Substitutions in an antibody Fv against proteic killer suppression protein

The target is bacterial proteic killer suppression protein: MEVEFKNKKLQKCYEIHSKGVREFGDVVASKYILRINTIMAASNIDELNRMPVIRCHPLHGNREGQYAINLTGQMRLIFTLDGDKLQIAKIEEVSKHYDG

The starting Fv, with each chain numbered sequentially, is: VH: QVQLQQPGAELVMPGASVKLSCKASGYTFTDYSMHWVKQRPGEGLEWIGEIYTDSGYTNDNQKFKGKATLTVDKSSSTAYMQLSSLTSEDSAVYYCARTPMYAEDNVAMDYWGQGTSVTVSS VL: DIQMTQSPSSLSASLGGKVTITCKASQDIGNYLAWYQHKPGKGPRLLIHYTSTLEPGIPSRFSGSGSGRDYSFSISNLEPVDIATYYCLQYLLNFTFGAGTKLELK

Co-folded model of the target and the binder:
Amino acid sequence: MEVEFKNKKLQKCYEIHSKGVREFGDVVASKYILRINTIMAASNIDELNRMPVIRCHPLHGNREGQYAINLTGQMRLIFTLDGDKLQIAKIEEVSKHYDG
Amino acid sequence: QVQLQQPGAELVMPGASVKLSCKASGYTFTDYSMHWVKQRPGEGLEWIGEIYTDSGYTNDNQKFKGKATLTVDKSSSTAYMQLSSLTSEDSAVYYCARTPMYAEDNVAMDYWGQGTSVTVSS
Amino acid sequence: DIQMTQSPSSLSASLGGKVTITCKASQDIGNYLAWYQHKPGKGPRLLIHYTSTLEPGIPSRFSGSGSGRDYSFSISNLEPVDIATYYCLQYLLNFTFGAGTKLELK
């Protein structure tokens, strides 16, 4: 799939590991890059939804139209789909699932 | 003390529907997704689908699209599978099984119910 | 979809012996492979996940190995309680079981 970023900060966190570490911490920064590479390698959203370990799934309520992928037990990657065939994943944010 | 409780047997008429239950206890229900797995007599295991117990999102095997419908009731910690338009091909043991929602590790179904034997009478 | 070819379909072995079961995937599954024990009248029991990681409480005489498309499962020092049917499961893309291997005593 093709990947776009909501803003340049999110793009730089993918391109430059140390920027991601400053923004998210070391573990989340490494997972952020890994999950975006997984999105790029997937053919479509259905393939992502079939990967159990990443927990790719659509969100509901005030996040309708968004998808989540797990980064860590507390952190997730939020993206949306775009394009005529929904082939573009737009990275929206890194979000907490729970505040522990 | 983790338990996934399933009824032992169901006897049903061809063309009818049946709703199978899987009652969870001994853990936080919404921390795990729930799977359903089919086994016909003398055959192997076949994955039907998975439901996310917090949201109700399902990931289904295309083979069972239109046959199996997965639901949950969070208030009773119970997962359900409805089988519709029953035929003799649906006579099988049906298991529920859980998988952690949030584990970073490379998880598989880690706990299973004892199964419900469904017999579709002719 | 990922197919799993499990061999052999049945095994006959002596107590105290060793058996090996194999699963071959139709594509690289990145070590996302589990092994299950299934006895009649009970739910399957997870033995090993991620190719080689033993579940808590599983004896070390059970082992798994492999990579890519090719995976193996072994039981050493066979005991009567090991009589069961064994299944591999791939979980890279959805969930696909192997056809199973029925283990019998000689």
């Amino acid at each position: 799939m093709e990947v776009e970023f909501k803003n340049k900060k999110l793009q730089k966190c993918y391109e430059i590991h140390s920027k991601g570490v400053r923004e998210f911490g070391d573990v989340v920064a490494s997972k952020y890059i890994l999950r975006i590479n997984t999105i790029m390698a997937a053919s479509n959203i259905d393939e992502l939804n079939r990967m159990p370990v990443i927990r790719c799934h659509p969100l509901h309520g005030n996040r309708e139209g968004q998808y989540a992928i797990n980064l860590t037990g507390q952190m997730r990657l939020i993206f949306t789909l775009d394009g005529d065939k929904l082939q573009i994943a737009k990275i929206e944010e890194v979000s907490k699932h729970y505040d522990g | 003390q983790v338990q996934l409780q399933q009824p032992g047997a169901e006897l049903v008429m061809p063309g009818a529907s049946v709703k199978l239950s899987c009652k969870a206890s001994g853990y936080t229900f919404t921390d795990y997704s729930m799977h359903w797995v089919k086994q016909r007599p003398g055959e192997g295991l076949e994955w039907i689908g998975e439901i996310y117990t917090d949201s109700g999102y399902t990931n289904d095997n295309q083979k069972f699209k239109g046959k199996a419908t997965l639901t949950v009731d969070k208030s009773s910690s119970t997962a359900y599978m409805q089988l519709s338009s029953l035929t003799s091909e649906d006579s099988a043991v049906y298991y529920c099984a859980r998988t952690p929602m949030y584990a970073e590790d490379n998880v598989a179904m880690d706990y299973w119910g004892q199964g419900t034997s469904v017999t579709v009478s002719s | 979809d990922i197919q799993m070819t499990q061999s052999p379909s049945s095994l006959s072995a002596s107590l105290g012996g060793k058996v090996t079961i194999t699963c071959k995937a139709s594509q690289d599954i990145g070590n996302y492979l589990a092994w299950y024990q299934h006895k009649p009248g009970k739910g399957p029991r997870l033995l090993i996940h991620y190719t080689s990681t033993l579940e808590p409480g599983i004896p070390s005489r059970f082992s798994g190995s492999g990579s890519g498309r090719d995976y193996s499962f072994s039981i050493s020092n066979l005991e009567p309680v090991d009589i069961a049917t064994y299944y591999c499961l791939q979980y890279l893309l959805n969930f696909t079981f192997g056809a199973g291997t029925k283990l019998e005593l000689k």

All structures here are computed, and so is every verdict on whether a substitution strengthens, weakens or maintains binding; nothing is measured.

What does VH P100A, in CDR-H3, do to the starting design?

Prediction: The modelled interaction stays about as strong. P100 hydrogen-bonds to target R55 through its backbone, and alanine keeps that bond. A main-chain contact need not depend on the side chain, and the rigid proline ring seems dispensable here. The starting design remains the incumbent, the best design so far.

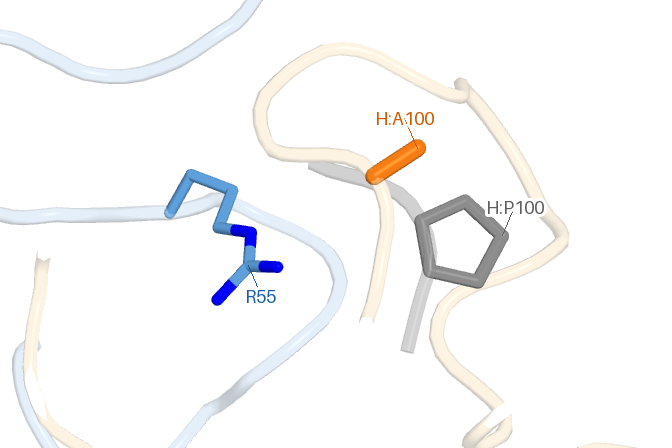
VH P100A is shown beside target R55, with the old side chain in gray, the new one in orange and the target in blue. Dashes in these pictures mark polar contacts in a single prediction; some don't hold up in repeat predictions, and the text doesn't count them.

What happens when VH Y102F removes a hydroxyl from the same loop?

Prediction: The mutant is expected to bind about as well as the incumbent. Y102 lies against target H97 and hydrogen-bonds to it. Phenylalanine gives up the bond but still rests on H97, and it also touches target G73. The ring may matter more than its hydroxyl, or the added packing may offset the loss. Y102 stays.

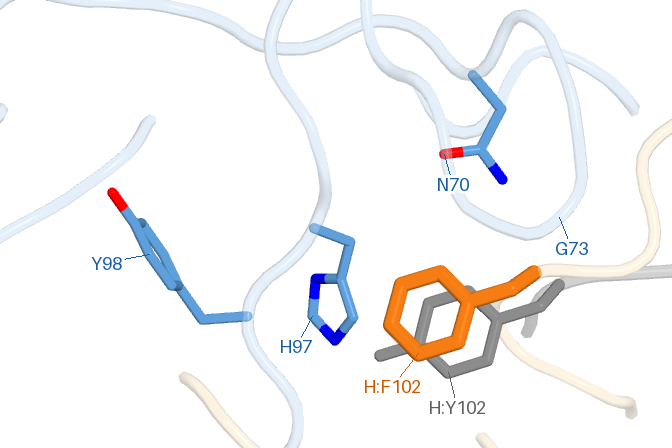
VH Y102F is shown with target N70, G73, H97 and Y98.

How does VL N94L, which trades an amide for a hydrocarbon in CDR-L3, affect the complex?

Prediction: It is predicted to stabilize the complex. Asparagine and leucine both pack against target R50 and share a main-chain hydrogen bond with it. Elsewhere, VH Y102 loses its bond to target H97. These contacts do not explain the gain, although leucine plausibly suits the hydrocarbon stretch of an arginine better than a polar amide does. This mutant becomes the incumbent.

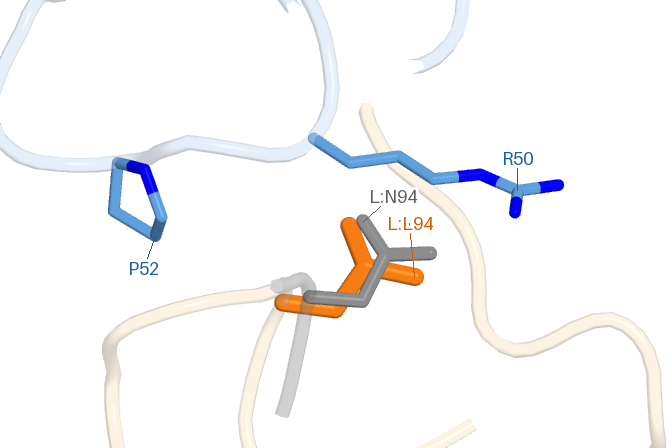
VL N94L is shown with target R50 and P52.

With VL L94 in place, what comes of VH D31W in CDR-H1?

Prediction: Expected affinity is essentially unchanged. D31 only grazes target Y98, whereas tryptophan reaches target D99, packing against it and forming a hydrogen bond. VH Y102 also regains its bond to target H97, and VH E104 forms one with target T72. The added contacts bring no clear benefit, perhaps because bonds at an exposed edge compete with water. The substitution is not kept.

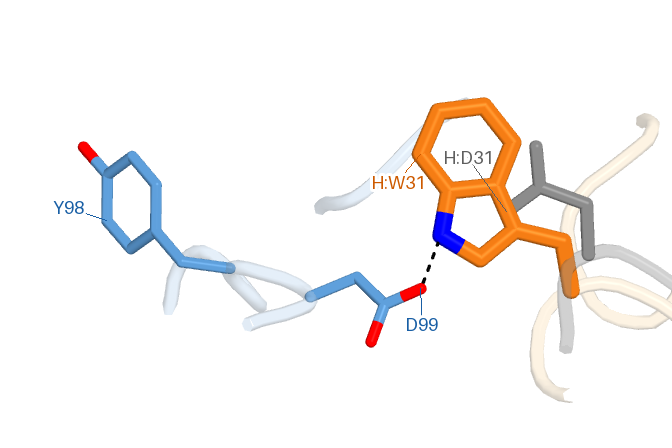
VH D31W is shown with target Y98 and D99.

What about VH T99Q, at the base of CDR-H3?

Prediction: The mutant is far less likely to bind, by the model. In the incumbent, T99 makes only marginal contact with target R55. With glutamine, the model cannot place the Fv on the target reliably, so there are no new contacts to interpret. One possibility is that the longer side chain crowds the space near R55 or disturbs the loop. T99 is retained.

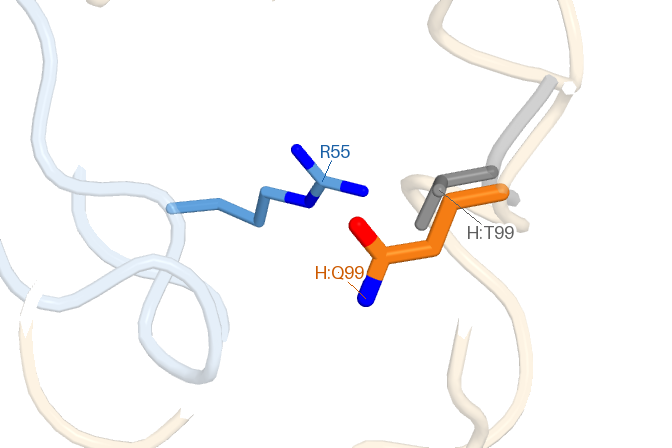
VH T99Q is shown with target R55.

Suppose VL L94Y puts an aromatic ring in CDR-L3. What follows?

Prediction: Binding is predicted to stay roughly level. Like leucine, tyrosine lies against target R50 and preserves the main-chain bond. Elsewhere, VH Y57 loses a hydrogen bond to target N49, and VH M101 stops packing against target R55. The position apparently accommodates a ring of this size without profiting from it, and the incumbent keeps leucine.

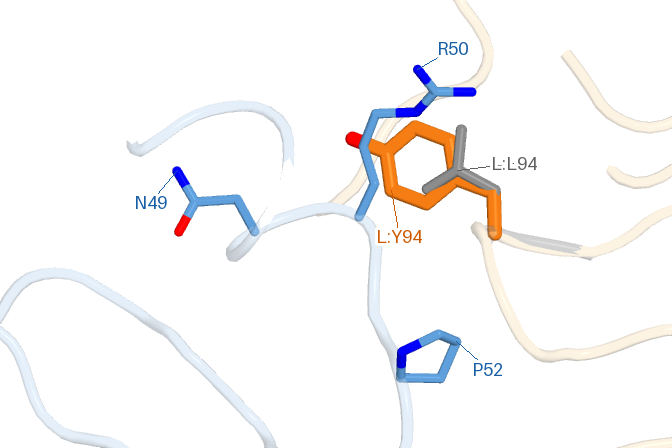
VL L94Y is shown with target N49, R50 and P52.

How does the Fv respond to VH Y57F in CDR-H2?

Prediction: The substitution is expected to enhance affinity. Y57 sits against target N49, H57 and P58 and hydrogen-bonds to N49. Phenylalanine keeps the packing and drops the bond. A hydroxyl must shed water to enter an interface, and this one may not have repaid that cost, while the ring is well suited to histidine and proline neighbours. The new incumbent carries VL N94L and VH Y57F.

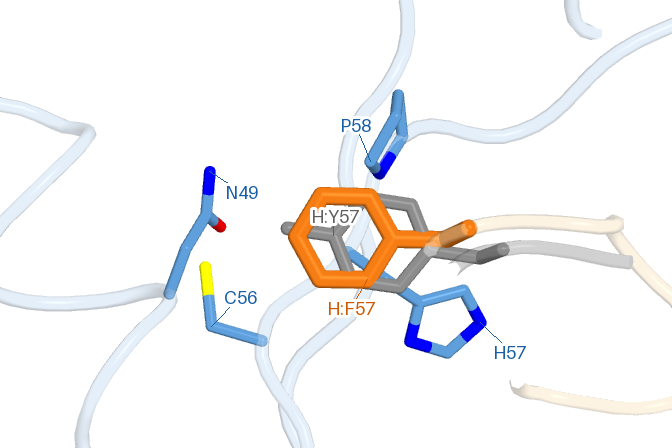
VH Y57F is shown with target N49, C56, H57 and P58.

What does VH Y102F do in this new background?

Prediction: The modelled interaction is about as strong as before. Here Y102 rests on target G73 and H97 with no hydrogen bond to lose. Phenylalanine keeps those contacts and adds target Y98, which suggests that either ring serves this patch equally well. The incumbent stands.

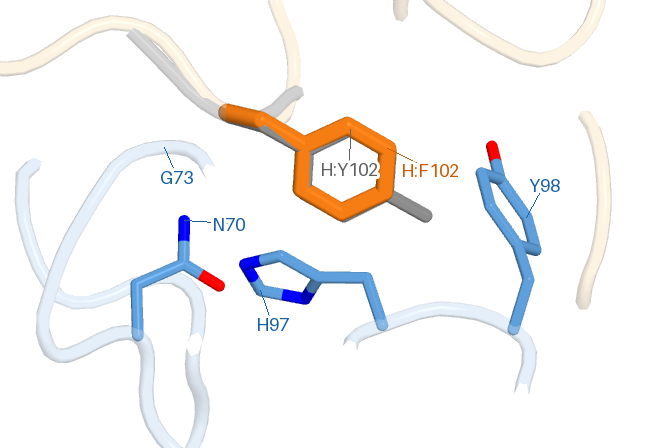
VH Y102F is shown with target N70, G73, H97 and Y98.

What is the effect of VH S55R, which brings a long, positive side chain into CDR-H2?

Prediction: The mutant is predicted to bind much worse. S55 makes a backbone hydrogen bond to target H60. Arginine instead forms a salt bridge with target E47, the Fv shifts on the target, and VH Y102 loses its packing against target H97. The original arrangement may be unable to accommodate the bulk or the charge, and the new ion pair evidently does not compensate. Serine stays.

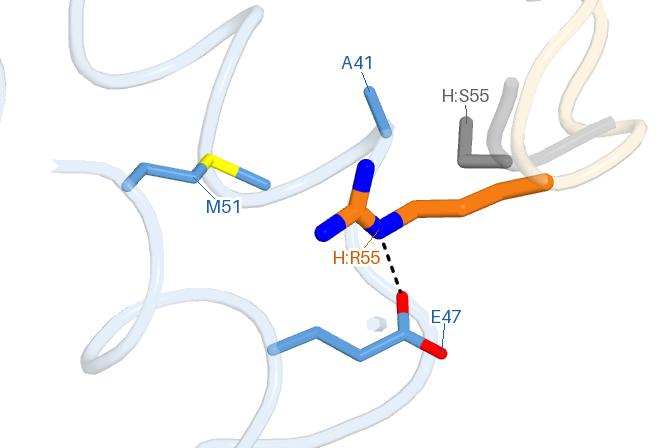
VH S55R is shown with target A41, E47 and M51, with the old binder laid onto the new pose.

Where does VH M101V, a shorter and branched residue in CDR-H3, leave the design?

Prediction: It is about as likely to bind as the incumbent, by the model. M101 packs against target R55 and makes backbone hydrogen bonds to R55 and target N70. Valine keeps only the bond to N70. VH F57 also loses its packing on target H57, and VH Y102 its packing on target G73. In exchange, VH Y52 hydrogen-bonds to R55, and VH D54 both touches and bonds to target H60. The gains and losses seem to cancel, and methionine is retained.

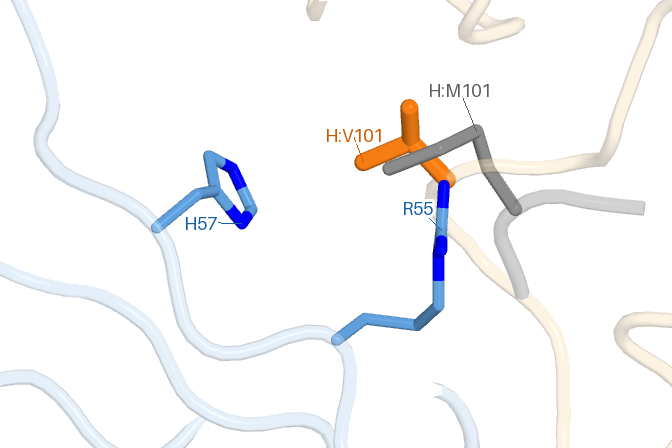
VH M101V is shown with target R55 and H57.

What does the model make of VL L94W?

Prediction: The substitution is predicted to destabilize the complex severely. Tryptophan keeps leucine's packing and main-chain bond with target R50, so the visible changes lie elsewhere. VH Y52 no longer packs on target R55, VH M101 loses its backbone bond to R55, and VH N59 loses its bond to the backbone of target N49. VH T99 does gain a backbone bond to R55. Since tyrosine is tolerated here, the larger indole may exceed the available room and unsettle the neighbouring VH contacts. L94 stays.

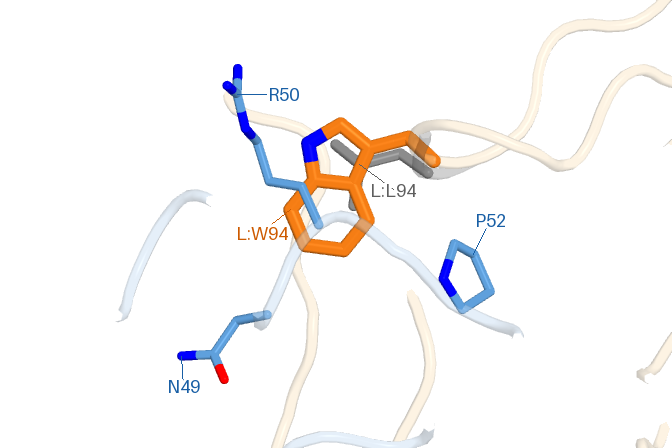
VL L94W is shown with target N49, R50 and P52.

What happens when VH T99S takes a methyl group from the base of CDR-H3?

Prediction: The modelled interaction gets stronger. Threonine hardly reaches target R55, but serine hydrogen-bonds to it, while VH M101 gives up its backbone bond to the same arginine. Without the methyl, the residue may be freer to orient toward R55. Together with the glutamine result, this suggests a tight spot that suits a small polar side chain. VH T99S joins VL N94L and VH Y57F in the incumbent.

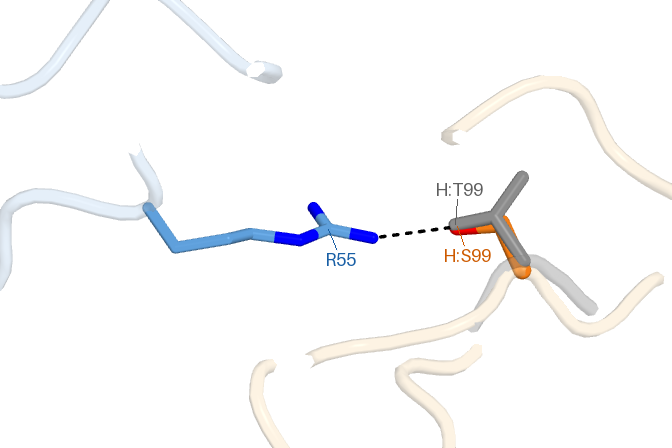
VH T99S is shown with target R55.

How does VH S33E, which adds a negative charge to CDR-H1, fare?

Prediction: It is expected to reduce affinity. S33 hydrogen-bonds to target R55, and glutamate replaces that bond with packing and a salt bridge. VH D54 also gains a backbone bond to target H60, and VH M101 gains contact with target H57. The contacts alone would not suggest a loss. However, VH E50 already pairs with R55, so another carboxylate may repel it or be costly to bury. The incumbent keeps serine.

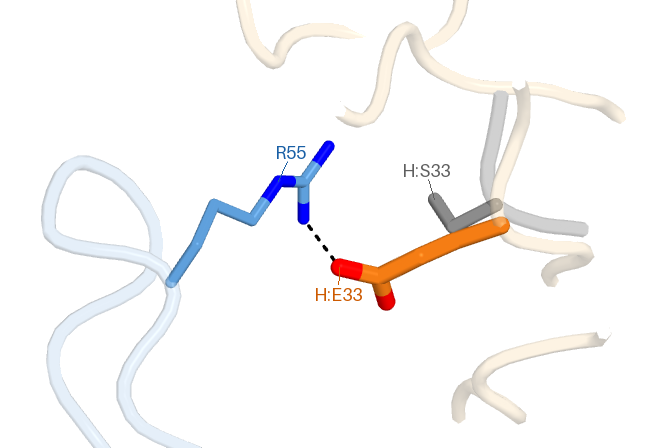
VH S33E is shown with target R55.

With VH S99 present, what is the outcome of VH Y102F?

Prediction: Predicted binding holds steady. Both rings lie against target G73 and H97, and phenylalanine again extends to target Y98. The hydroxyl appears optional in every background examined, and tyrosine is left in place.

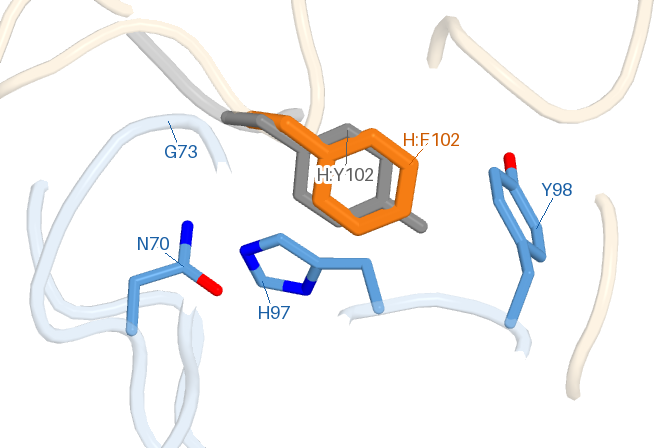
VH Y102F is shown with target N70, G73, H97 and Y98.

What follows from VH Y52L, which swaps an aromatic side chain for an aliphatic one in CDR-H2?

Prediction: The mutant is predicted to bind worse. Y52 packs against both target R55 and target H57, while leucine touches only H57. An aromatic face can lie along an arginine and interact favorably with its charge. Leucine has neither that face nor the same reach, which probably accounts for the loss. Y52 is kept.

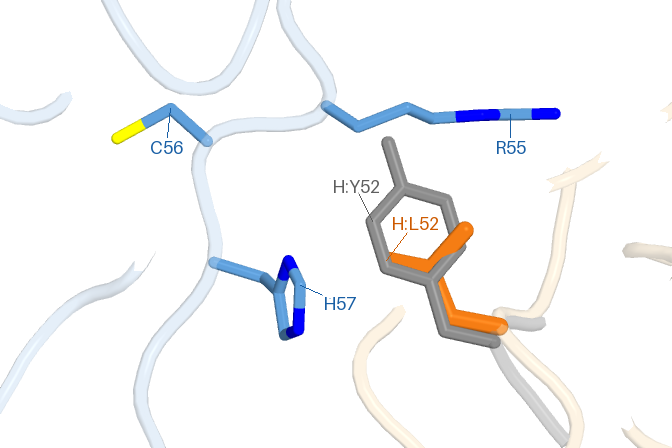
VH Y52L is shown with target R55, C56 and H57.

What does VH D31V do in CDR-H1?

Prediction: Little change in affinity is expected. In the current incumbent, D31 hydrogen-bonds to target Y98, whereas valine merely brushes it. Neither losing this bond nor adding contacts with tryptophan makes a clear difference, so the position probably contributes little. Aspartate remains.

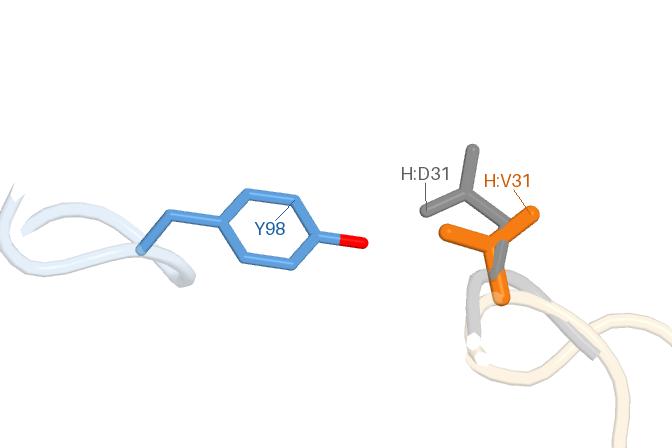
VH D31V is shown with target Y98.

And how does VH M101Y, in CDR-H3, affect the interaction?

Prediction: The modelled interaction gets far weaker. Tyrosine reproduces methionine's packing against target R55 and its backbone bond to target N70, but VH Y52 loses its own contact with R55. Since the smaller valine is tolerated, the rigid ring may be crowding this pocket. The same Y52 contact disappears with VH Y52L and VL L94W, which supports its importance without proving it the cause. The mutant is set aside.

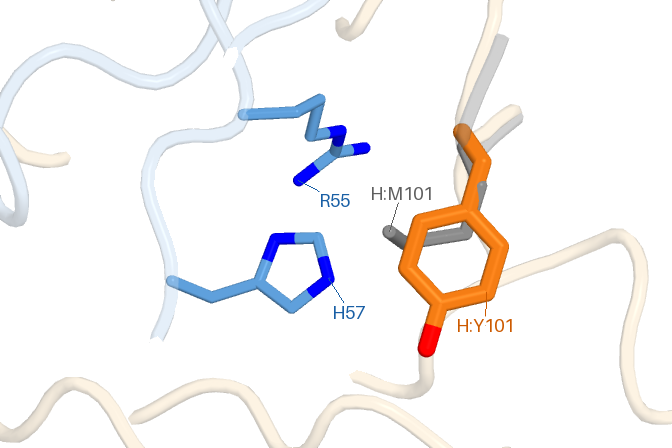
VH M101Y is shown with target R55 and H57.

The best design overall carries VL N94L, VH Y57F and VH T99S. It is predicted to bind far better than the starting Fv, and its interface is modelled with confidence.

Its sequence is: VH: QVQLQQPGAELVMPGASVKLSCKASGYTFTDYSMHWVKQRPGEGLEWIGEIYTDSGFTNDNQKFKGKATLTVDKSSSTAYMQLSSLTSEDSAVYYCARSPMYAEDNVAMDYWGQGTSVTVSS VL: DIQMTQSPSSLSASLGGKVTITCKASQDIGNYLAWYQHKPGKGPRLLIHYTSTLEPGIPSRFSGSGSGRDYSFSISNLEPVDIATYYCLQYLLLFTFGAGTKLELK

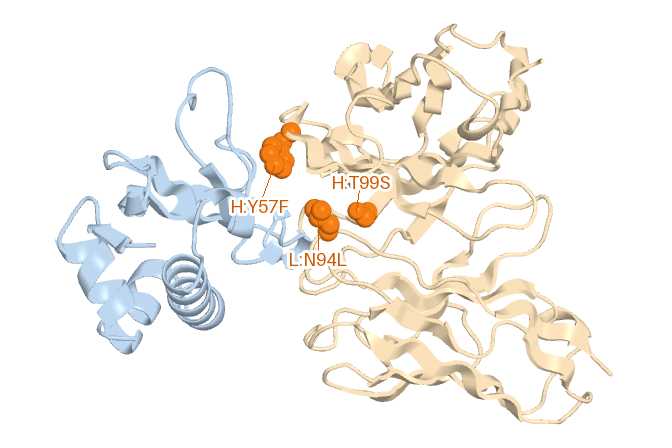
The final complex is shown with the target in pale blue, the Fv in pale orange and the side chains that differ from the start as orange spheres.

What, then, does this target want from a binder? The predictions favor a close fit around target R55. VH E50 supplies the opposite charge, small polar residues at VH 33 and 99 supply hydrogen bonds, and the aromatic VH Y52 packs alongside. VH P100 adds a backbone bond, and M101 and V107 add nonpolar contact. Of these, E50 and V107 are never varied, so their roles rest on the structure alone.

Around this centre, the predictions favor phenylalanine at VH 57 against target N49, H57 and P58, and leucine or tyrosine at VL 94 against target R50. Either tyrosine or phenylalanine serves at VH 102 against target G73 and H97. VL Y32, Y91, L93 and F95, also untested, cover target R50, P52 and V53, while VH 31 accepts quite different side chains.

The model disfavors losing the ring at VH 52, adding an acid at VH 33, and introducing glutamine at VH 99, tyrosine at VH 101, arginine at VH 55 or tryptophan at VL 94. On this surface, a side chain that fits is predicted to be worth more than a larger one or an extra salt bridge.